# A three-helix minibinder against an ECF sigma factor

A phenylalanine, set between a leucine and a lysine in a target helix, offered a broad aromatic face at the binding site. The target was an RNA polymerase sigma-70 factor of the ECF subfamily from Roseivirga pacifica, and the binder was a 75-residue minibinder. All structures and binding effects here were computed, and none is an experimental finding.

Target sequence: MRASVSFEELYNQYFAKVYRFFMKKTGDDQASKDLSQEVFIKVYNNWEKVSNAKNTSAYLFKVSSNLLIDHLQKSAKEARLYDEISEVIRAEANTLQKPEEVDQKLIEKVEAIFNALPEKRQTIFRLRKLQNLTTKEVSEELGISARTVENQLYRTINLLREKSSA

Starting binder, the first lead: MEETEEEREEYERRLLRKVRRAVERFIANSDNFDPEEARRYVLVLAILASILNDDVSSKEVKDLFEEISDFRDFQ

The predicted pose of the binder on its target:
């Protein structure tokens, strides 16, 4: 059984990680210091909950992400859009009857089919579909023609559709 | 040929919504957030969005992937 972590121990353990998160996102040393300080003020004020949390890293990340969003001060239109998405999720969780769970077997099947692809096809898909690179950017990154990128992507999507339906 | 394109797309859209909600619950629940499991679900979401050629879902996938990747690097 582990002893509880003190606030000072948690601060020393996580301060650099929190600071780096804000620095990566803002590029502003002073803002990053200020935001990091705000994170740990919130931790201190909620110490009982934080000290009993099962996943301290996830808690700190969530607080940090929320403060970053506030710092960036999105327009009222953009903030309203994010709120609408959050309300839909909350309404589905609160007002619907039993939520359906995702079939873990299906997730594993689809993942296995993807991982069986040649590594070049996996890389093209990840760059284009997960990392939001354009066809031109993928072409430049991998040193292949844009036509090759499009052809490989098309073939990959069709194979995934065929295999995932089986 | 045997099933209509529309019927297949309806099934895939229902599955896409289920997977998206699962990812969003992972992110919302700090006590149970497992970034490796969330990444597996985001990959499946990306595949479904691509099959459906759904630009809105594709953008959401990229935002979710970035958030999960930030958390993994945070650890």
């Amino acid at each position: 059984m582990r002893a509880s972590v003190s606030f000072e121990e948690l601060y020393n353990q996580y301060f650099a990680k929190v600071y780096r998160f804000f620095m990566k996102k803002t590029g502003d040393d002073q803002a990053s210091k200020d935001l990091s300080q705000e994170v740990f003020i919130k931790v201190y004020n909620n110490w009982e909950k934080v000290s009993n949390a099962k996943n301290t890293s996830a808690y700190l990340f969530k607080v940090s992400s929320n403060l970053l969003i506030d710092h960036l001060q999105k327009s009222a239109k953009e903030a309203r859009l994010y709120d609408e998405i959050s309300e839909v999720i909350r309404a589905e969780a609160n007002t619907l009857q039993k939520p359906e769970e995702v079939d873990q077997k299906l997730i594993e099947k689809v993942e296995a089919i993807f991982n069986a692809l040649p590594e070049k096809r996996q890389t093209i898909f990840r760059l284009r579909k997960l990392q939001n690179l354009t066809t031109k950017e993928v072409s430049e990154e991998l040193g292949i023609s844009a036509r090759t990128v499009e052809n490989q992507l098309y073939r990959t999507i069709n194979l995934l559709r065929e295999k995932s339906s089986a | 040929m045997e099933e209509t394109e529309e019927e297949r797309e309806e099934y895939e859209r229902r599955l896409l919504r289920k997977v998206r909600r699962a990812v969003e619950r992972f992110i919302a629940n700090s006590d149970n957030f497992d970034p490796e499991e969330a990444r597996r679900y985001v990959l499946v979401l990306a595949i479904l969005a691509s099959i459906l050629n759904d630009d809105v879902s594709s953008k959401e996938v990229k935002d979710l992937f970035e958030e999960i990747s930030d958390f993994r690097d945070f650890q």

## Step 1: V19I + E24D + F71V

In the binder's first helix, V19 grazed target V102 and I107, while E24 had no lasting contact. F71, in the third helix, lay against target S57, A58 and F61. The takeaway was that predicted binding deteriorated, so the starting design remained the current lead. I19 settled against target I107 and D24 stayed free, but V71 reached only target F61. Valine probably covered too little of the ring's former surface.

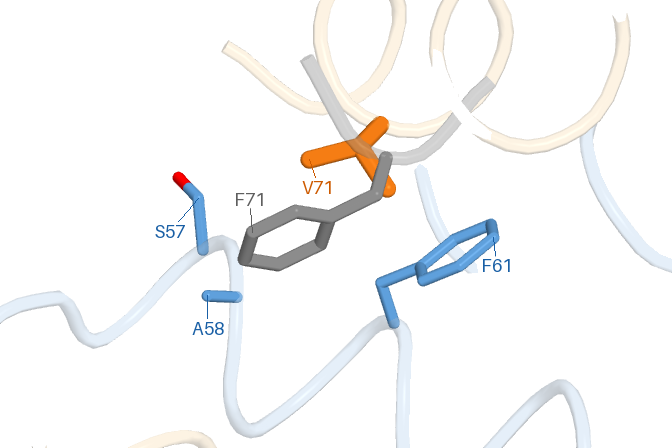
F71V beside target S57, A58 and F61, with the old side chain gray, the new one orange and target residues blue. These views use one predicted model apiece and draw its polar contacts as dashes; the discussion ignores those that don't recur across predictions.

## Step 2: A46K + E66D

Binder A46, in the second helix, rested on target F125, and E66, in the third, formed a salt bridge with target K25. With both mutations applied, predicted binding was reduced, and neither was kept. No reliable pose emerged. A long, charged lysine may have suited the aromatic surface poorly, while aspartate shortened the reach toward target K25.

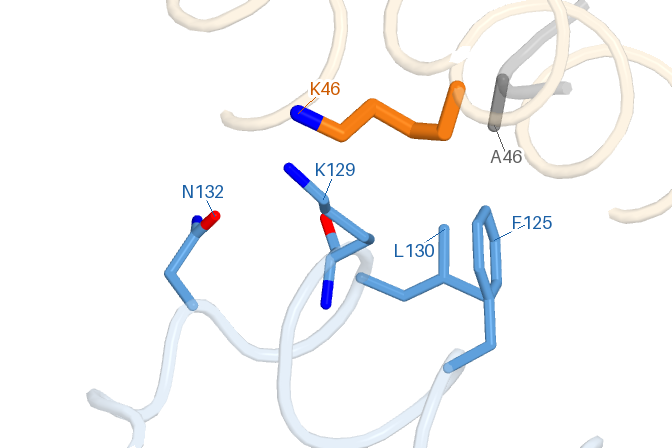
A46K with target F125, K129, L130 and N132.

## Step 3: L15F + K18L + F33Y

In the first helix, L15 met target L106 and K18 brushed target V102. The binder's loop residue F33 touched target A58 and hydrogen-bonded through its backbone to target N55. The trio proved strongly affinity-reducing in the model and was dropped. The complex could not be placed with confidence, leaving the cause unresolved.

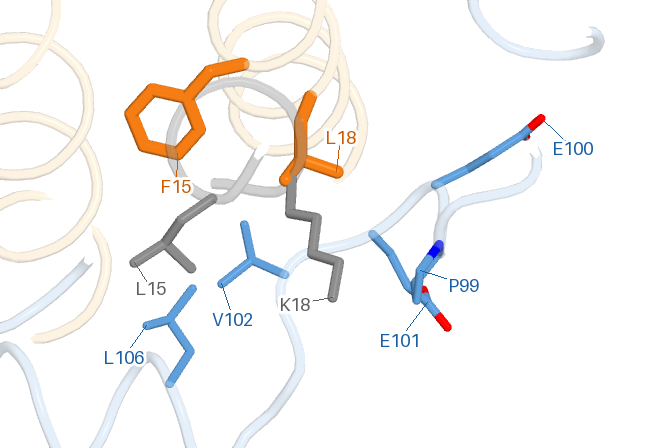
K18L and L15F near target P99, E100, E101, V102 and L106.

## Step 4: A28E + F33M + I51M

A28, in the first helix, skimmed target K62, F33 held target N55 and A58, and I51, in the second helix, lay against target L160 and R161. The computed call was better, and this variant became the current lead.

The pose shifted. E28 made a backbone hydrogen bond to target K62, and M33 only grazed target K54 and N55. M51 kept isoleucine's partners, adding target V110 and a backbone hydrogen bond to target R161. Binder K18, R21 and R25 gained contacts on the target's P99–E101 loop, while L15, R40 and Y41 lost some packing. The new seating may have mattered more than any single side chain.

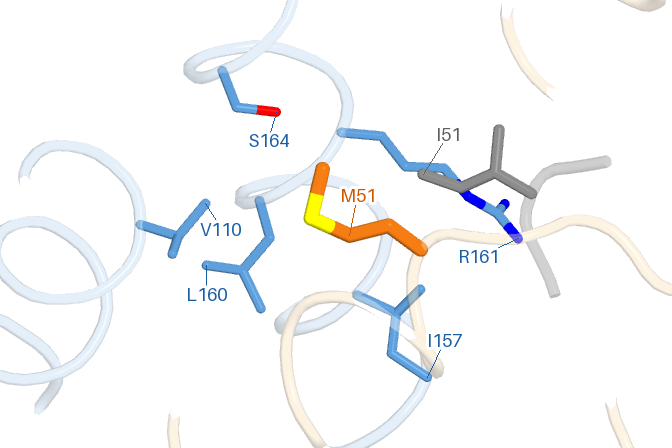
I51M with target V110, I157, L160, R161 and S164, the old binder laid onto the new pose.

## Step 5: K18E + F71L

Binder K18 now ran along target E100, E101 and V102, and F71 covered target A58 and F61. Here predicted binding deteriorated sharply, and the lead stood. E18 left that loop and merely brushed target L106, while L71 retained only target F61. Placing an acid beside two glutamates probably caused repulsion, compounded by the missing ring.

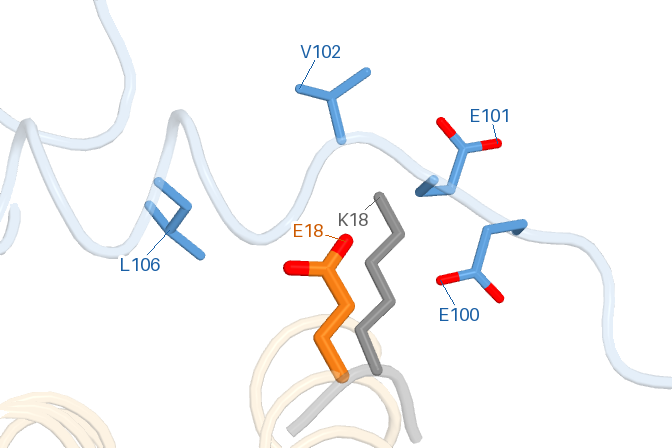
K18E with target E100, E101, V102 and L106.

## Step 6: D34E + L43M + F74M

Binder loop residue D34 lightly touched target K54 and N55, and L43, in the second helix, met target F114 and F125. F74, in the third, nestled among target V18, F21, L60 and F61. With these mutations, expected binding was greatly reduced, and they were discarded. No dependable pose was found. Flexible methionines may have filled the two hydrophobic sites less well.

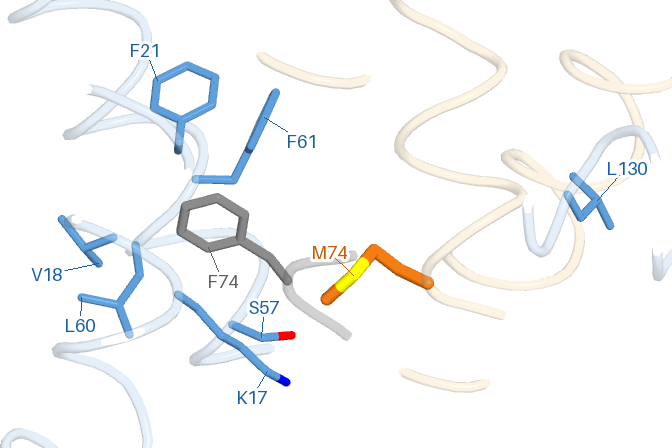
F74M with target K17, V18, F21, L60 and F61, the variant laid onto the earlier pose.

## Step 7: N32R + F71S

N32, ending the first helix, grazed target K54, while F71 covered target A58 and F61. The pair was modelled as strongly affinity-reducing and was set aside. The pose was uncertain, but serine offered little to an aromatic surface, and arginine may have been repelled by the target lysine.

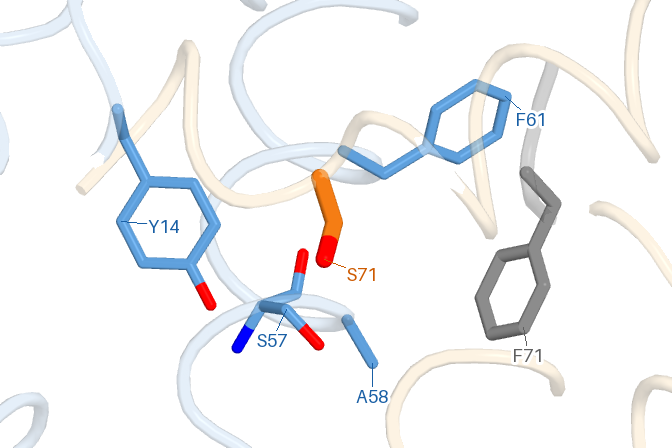
F71S with target Y14, S57, A58 and F61, the variant laid onto the earlier pose.

## Step 8: V44A + M51F + F71Y

In the second helix, V44 touched target I107 and E111, and M51 touched target V110, L160 and R161. F71 still faced target A58 and F61. The predicted call was little difference, so the lead was unchanged. A44 gave up target E111 and F51 gave up target V110, but Y71 preserved both of phenylalanine's partners. This suggested that an aromatic ring was what position 71 needed.

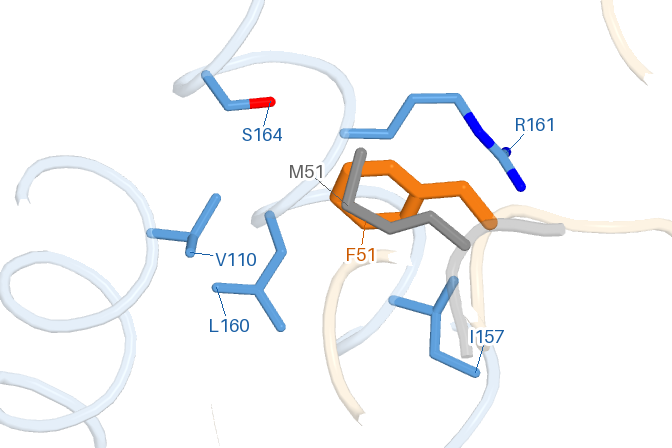
M51F with target V110, I157, L160, R161 and S164.

## Step 9: V42I + L48I

In the second helix, V42 brushed target L130, and L48 lay among target V102, L106 and V110. Predicted binding deteriorated, and the pair was not retained. I42 made no stable contact, I48 traded target V102 for I107, and binder A46 lost target L130. Branching nearer the backbone may have disturbed the helix's fit.

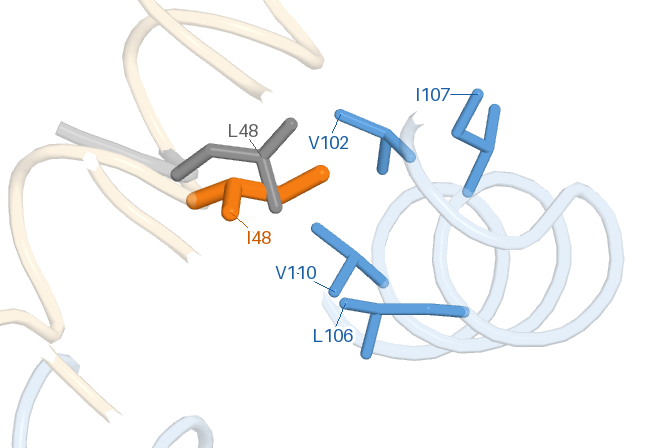
L48I with target V102, L106, I107 and V110.

## Step 10: F71N + D73E

In the third helix, F71 rested on target A58 and F61, and D73 skimmed target K17. With both replaced, modelled binding was much reduced, and the lead stayed. Neither new residue held the target. The pose moved, separating binder I27 from target F61 and binder E28 from target K62. A polar amide apparently could not stand in for the ring.

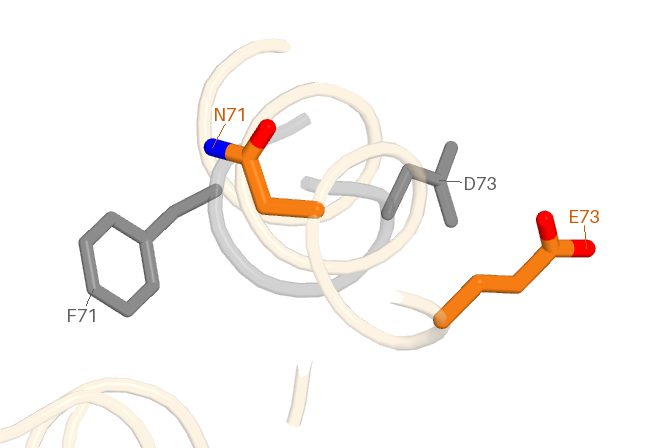
F71N and D73E, the old binder laid onto the new pose.

## Step 11: A22V + E28Y + F74W

In the first helix, A22 grazed target V102 and E28 bonded through its backbone to target K62. F74 sat among target V18, F21, L60 and F61. The set was predicted to be strongly affinity-reducing and was abandoned.

V22 brushed target D103 and L106, Y28 kept the backbone bond, and W74 kept its neighbors while adding target K17 and S57. Binder K18 and R21, however, lost contacts with the target's P99–E101 loop. That distant loss may have outweighed the local gains.

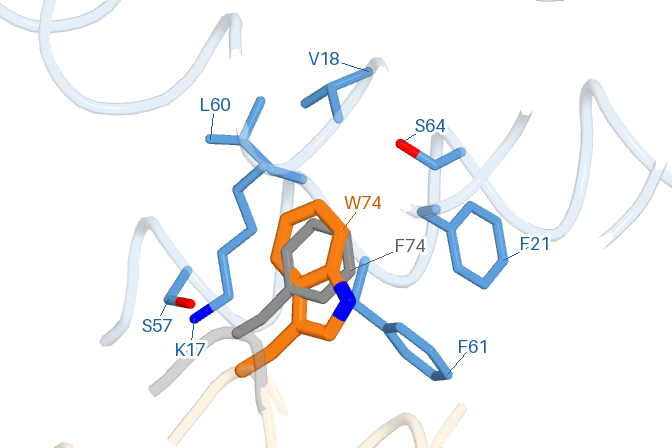
F74W with target K17, V18, F21, S57, L60 and F61.

## Step 12: P35V + V44I + M51I

Along the second helix, P35 touched target N55, V44 met target I107 and E111, and M51 met target V110, L160 and R161. The computed call was essentially no difference, and nothing was carried forward. V35 loosened from target N55, I44 kept valine's partners, and I51 lost target V110 but retained the backbone bond to target R161. Methionine therefore seemed unlikely to explain step 4 by itself.

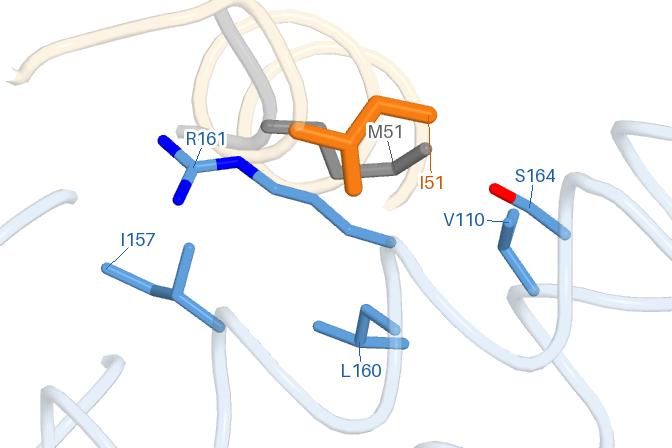
M51I with target V110, I157, L160, R161 and S164.

## Step 13: R21Y + R72Y

R21, in the first helix, leaned on target P99, and R72, in the third, on target L130. The takeaway was that predicted binding improved, and this variant became the current lead. Each tyrosine kept the old partner and added another: target E101 for Y21 and target Q131 for Y72. Flat, less flexible side chains plausibly covered these surfaces better, though their separate contributions were not resolved.

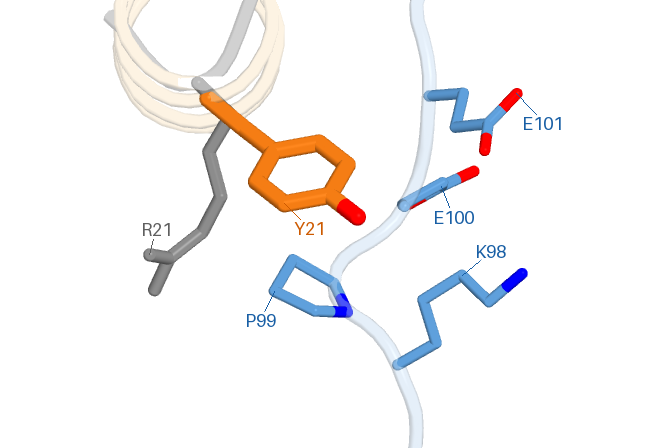
R21Y with target K98, P99, E100 and E101.

## Step 14: A46I + F71I + F74V

Binder A46 touched target F125 and L130, F71 covered target A58 and F61, and F74 engaged target K17, V18, F21, L60 and F61. With all three mutated, expected binding fell steeply, and the lead was kept. The pose shifted: I46 retained its partners, I71 exchanged target A58 for F21, and V74 lost steady contact altogether. Removing both rings probably undid this anchor.

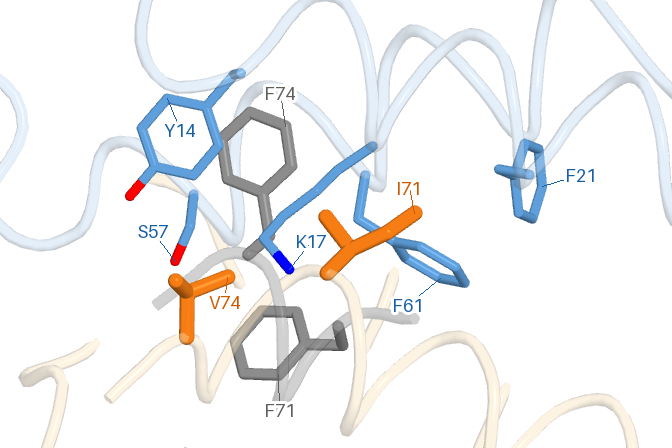
F74V and F71I with target Y14, K17, F21, S57 and F61, the old binder laid onto the new pose.

## Step 15: D34S + E66D

Binder D34 grazed target N55, and E66 paired with target K25. The combination was affinity-reducing in the prediction and was dropped. S34 remained peripheral, near target K54 and N55, while D66 lost the salt bridge. One methylene less probably left the carboxylate short of the lysine.

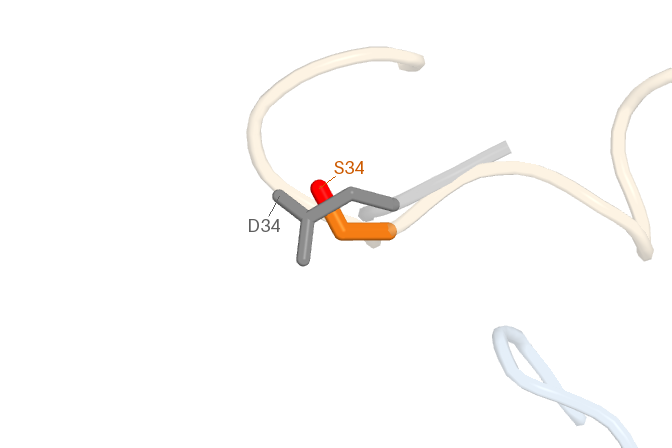
D34S on the binder.

## Step 16: K18Q + D34S

Binder K18 lay along target E100, E101 and V102, salt-bridging E100, and D34 skimmed target N55. The modelled call was about the same, leaving the lead in place. Q18 kept the packing and replaced the salt bridge with a hydrogen bond to the backbone of target E101, so a positive charge seemed dispensable. S34 again made only glancing contacts, and its tolerance here pointed toward E66D as the liability in step 15.

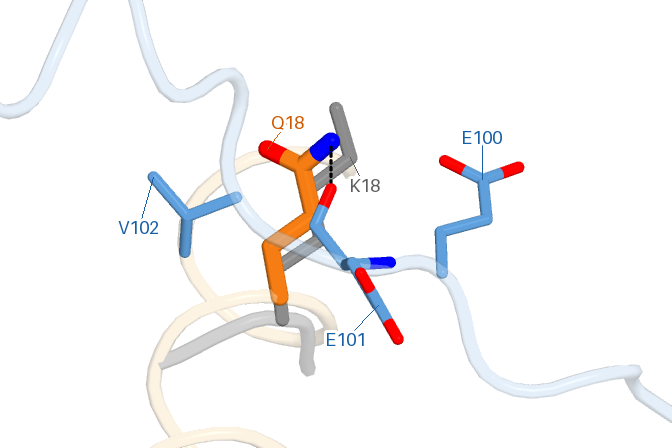
K18Q with target E100, E101 and V102.

## Step 17: Y21H + E28Q + R40Q

Binder Y21 covered target P99 and E101, E28 bonded to target K62, and R40, in the second helix, salt-bridged target E111. Predicted binding held steady, and the mutations were not adopted. H21 retained only target P99, and Q40 let go of the target. Q28 kept its backbone bond, packed against target K62 and hydrogen-bonded to target N66, perhaps offsetting those losses.

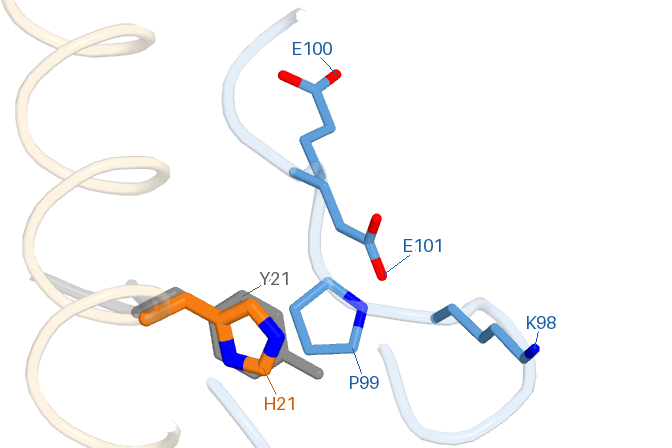
Y21H with target K98, P99, E100 and E101.

## Step 18: A22V + V44I + F65Y

Binder A22 brushed target V102, V44 met target I107 and E111, and F65, in the third helix, lay against target K129. With these mutations applied, computed binding was reduced, and the lead stood. V22 had no lasting contact, I44 kept its partners, and Y65 added a hydrogen bond to the backbone of target K129. Binder R14 and K18 lost their salt bridges to target E100. Contacts with that loop had also weakened in step 11, making the shared A22V a suspect.

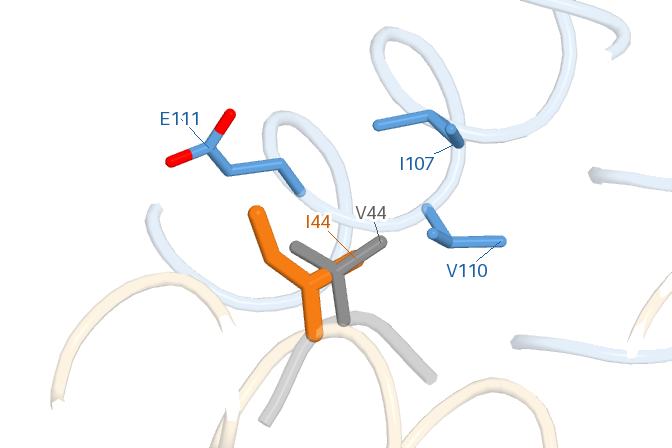
V44I with target I107, V110 and E111.

## What this target wanted from a binder

The best design came from step 13 and carried R21Y + A28E + F33M + I51M + R72Y. It was predicted to bind far better than the start, with a confidently modelled interface.

Final binder: MEETEEEREEYERRLLRKVRYAVERFIENSDNMDPEEARRYVLVLAILASMLNDDVSSKEVKDLFEEISDFYDFQ

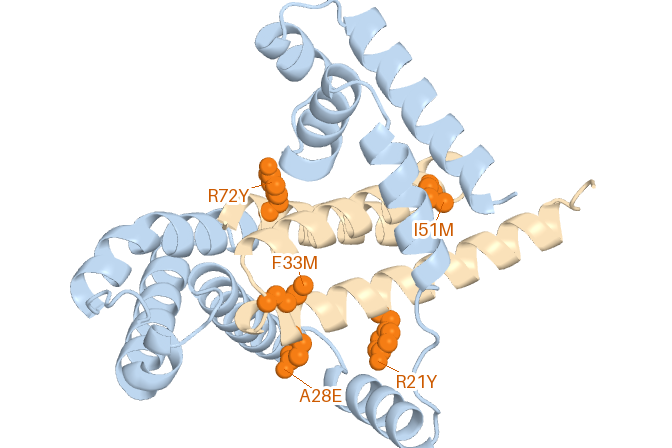
The final complex, with the target pale blue, the binder pale orange and side chains differing from the start as orange spheres.

The predictions favored aromatic rings around target F61: phenylalanine or tyrosine at binder position 71, and phenylalanine at 74. Every variant that removed either ring fared worse, although always alongside other mutations. In the second helix, binder L43, A46, I47 and L48 supplied nonpolar packing across target L106, V110, F114, F125 and L130. Positions 44 and 51 appeared to accept several hydrophobic sizes.

Around these cores, the predictions favored tyrosines at binder positions 21 and 72, lysine or glutamine at 18 beside target E100 and E101, and glutamate at 66 to reach target K25. They argued against an acid at 18, lysine at 46 and, more tentatively, valine at 22. Added local contacts were a poor guide when the first helix lost its hold on the target's acidic loop.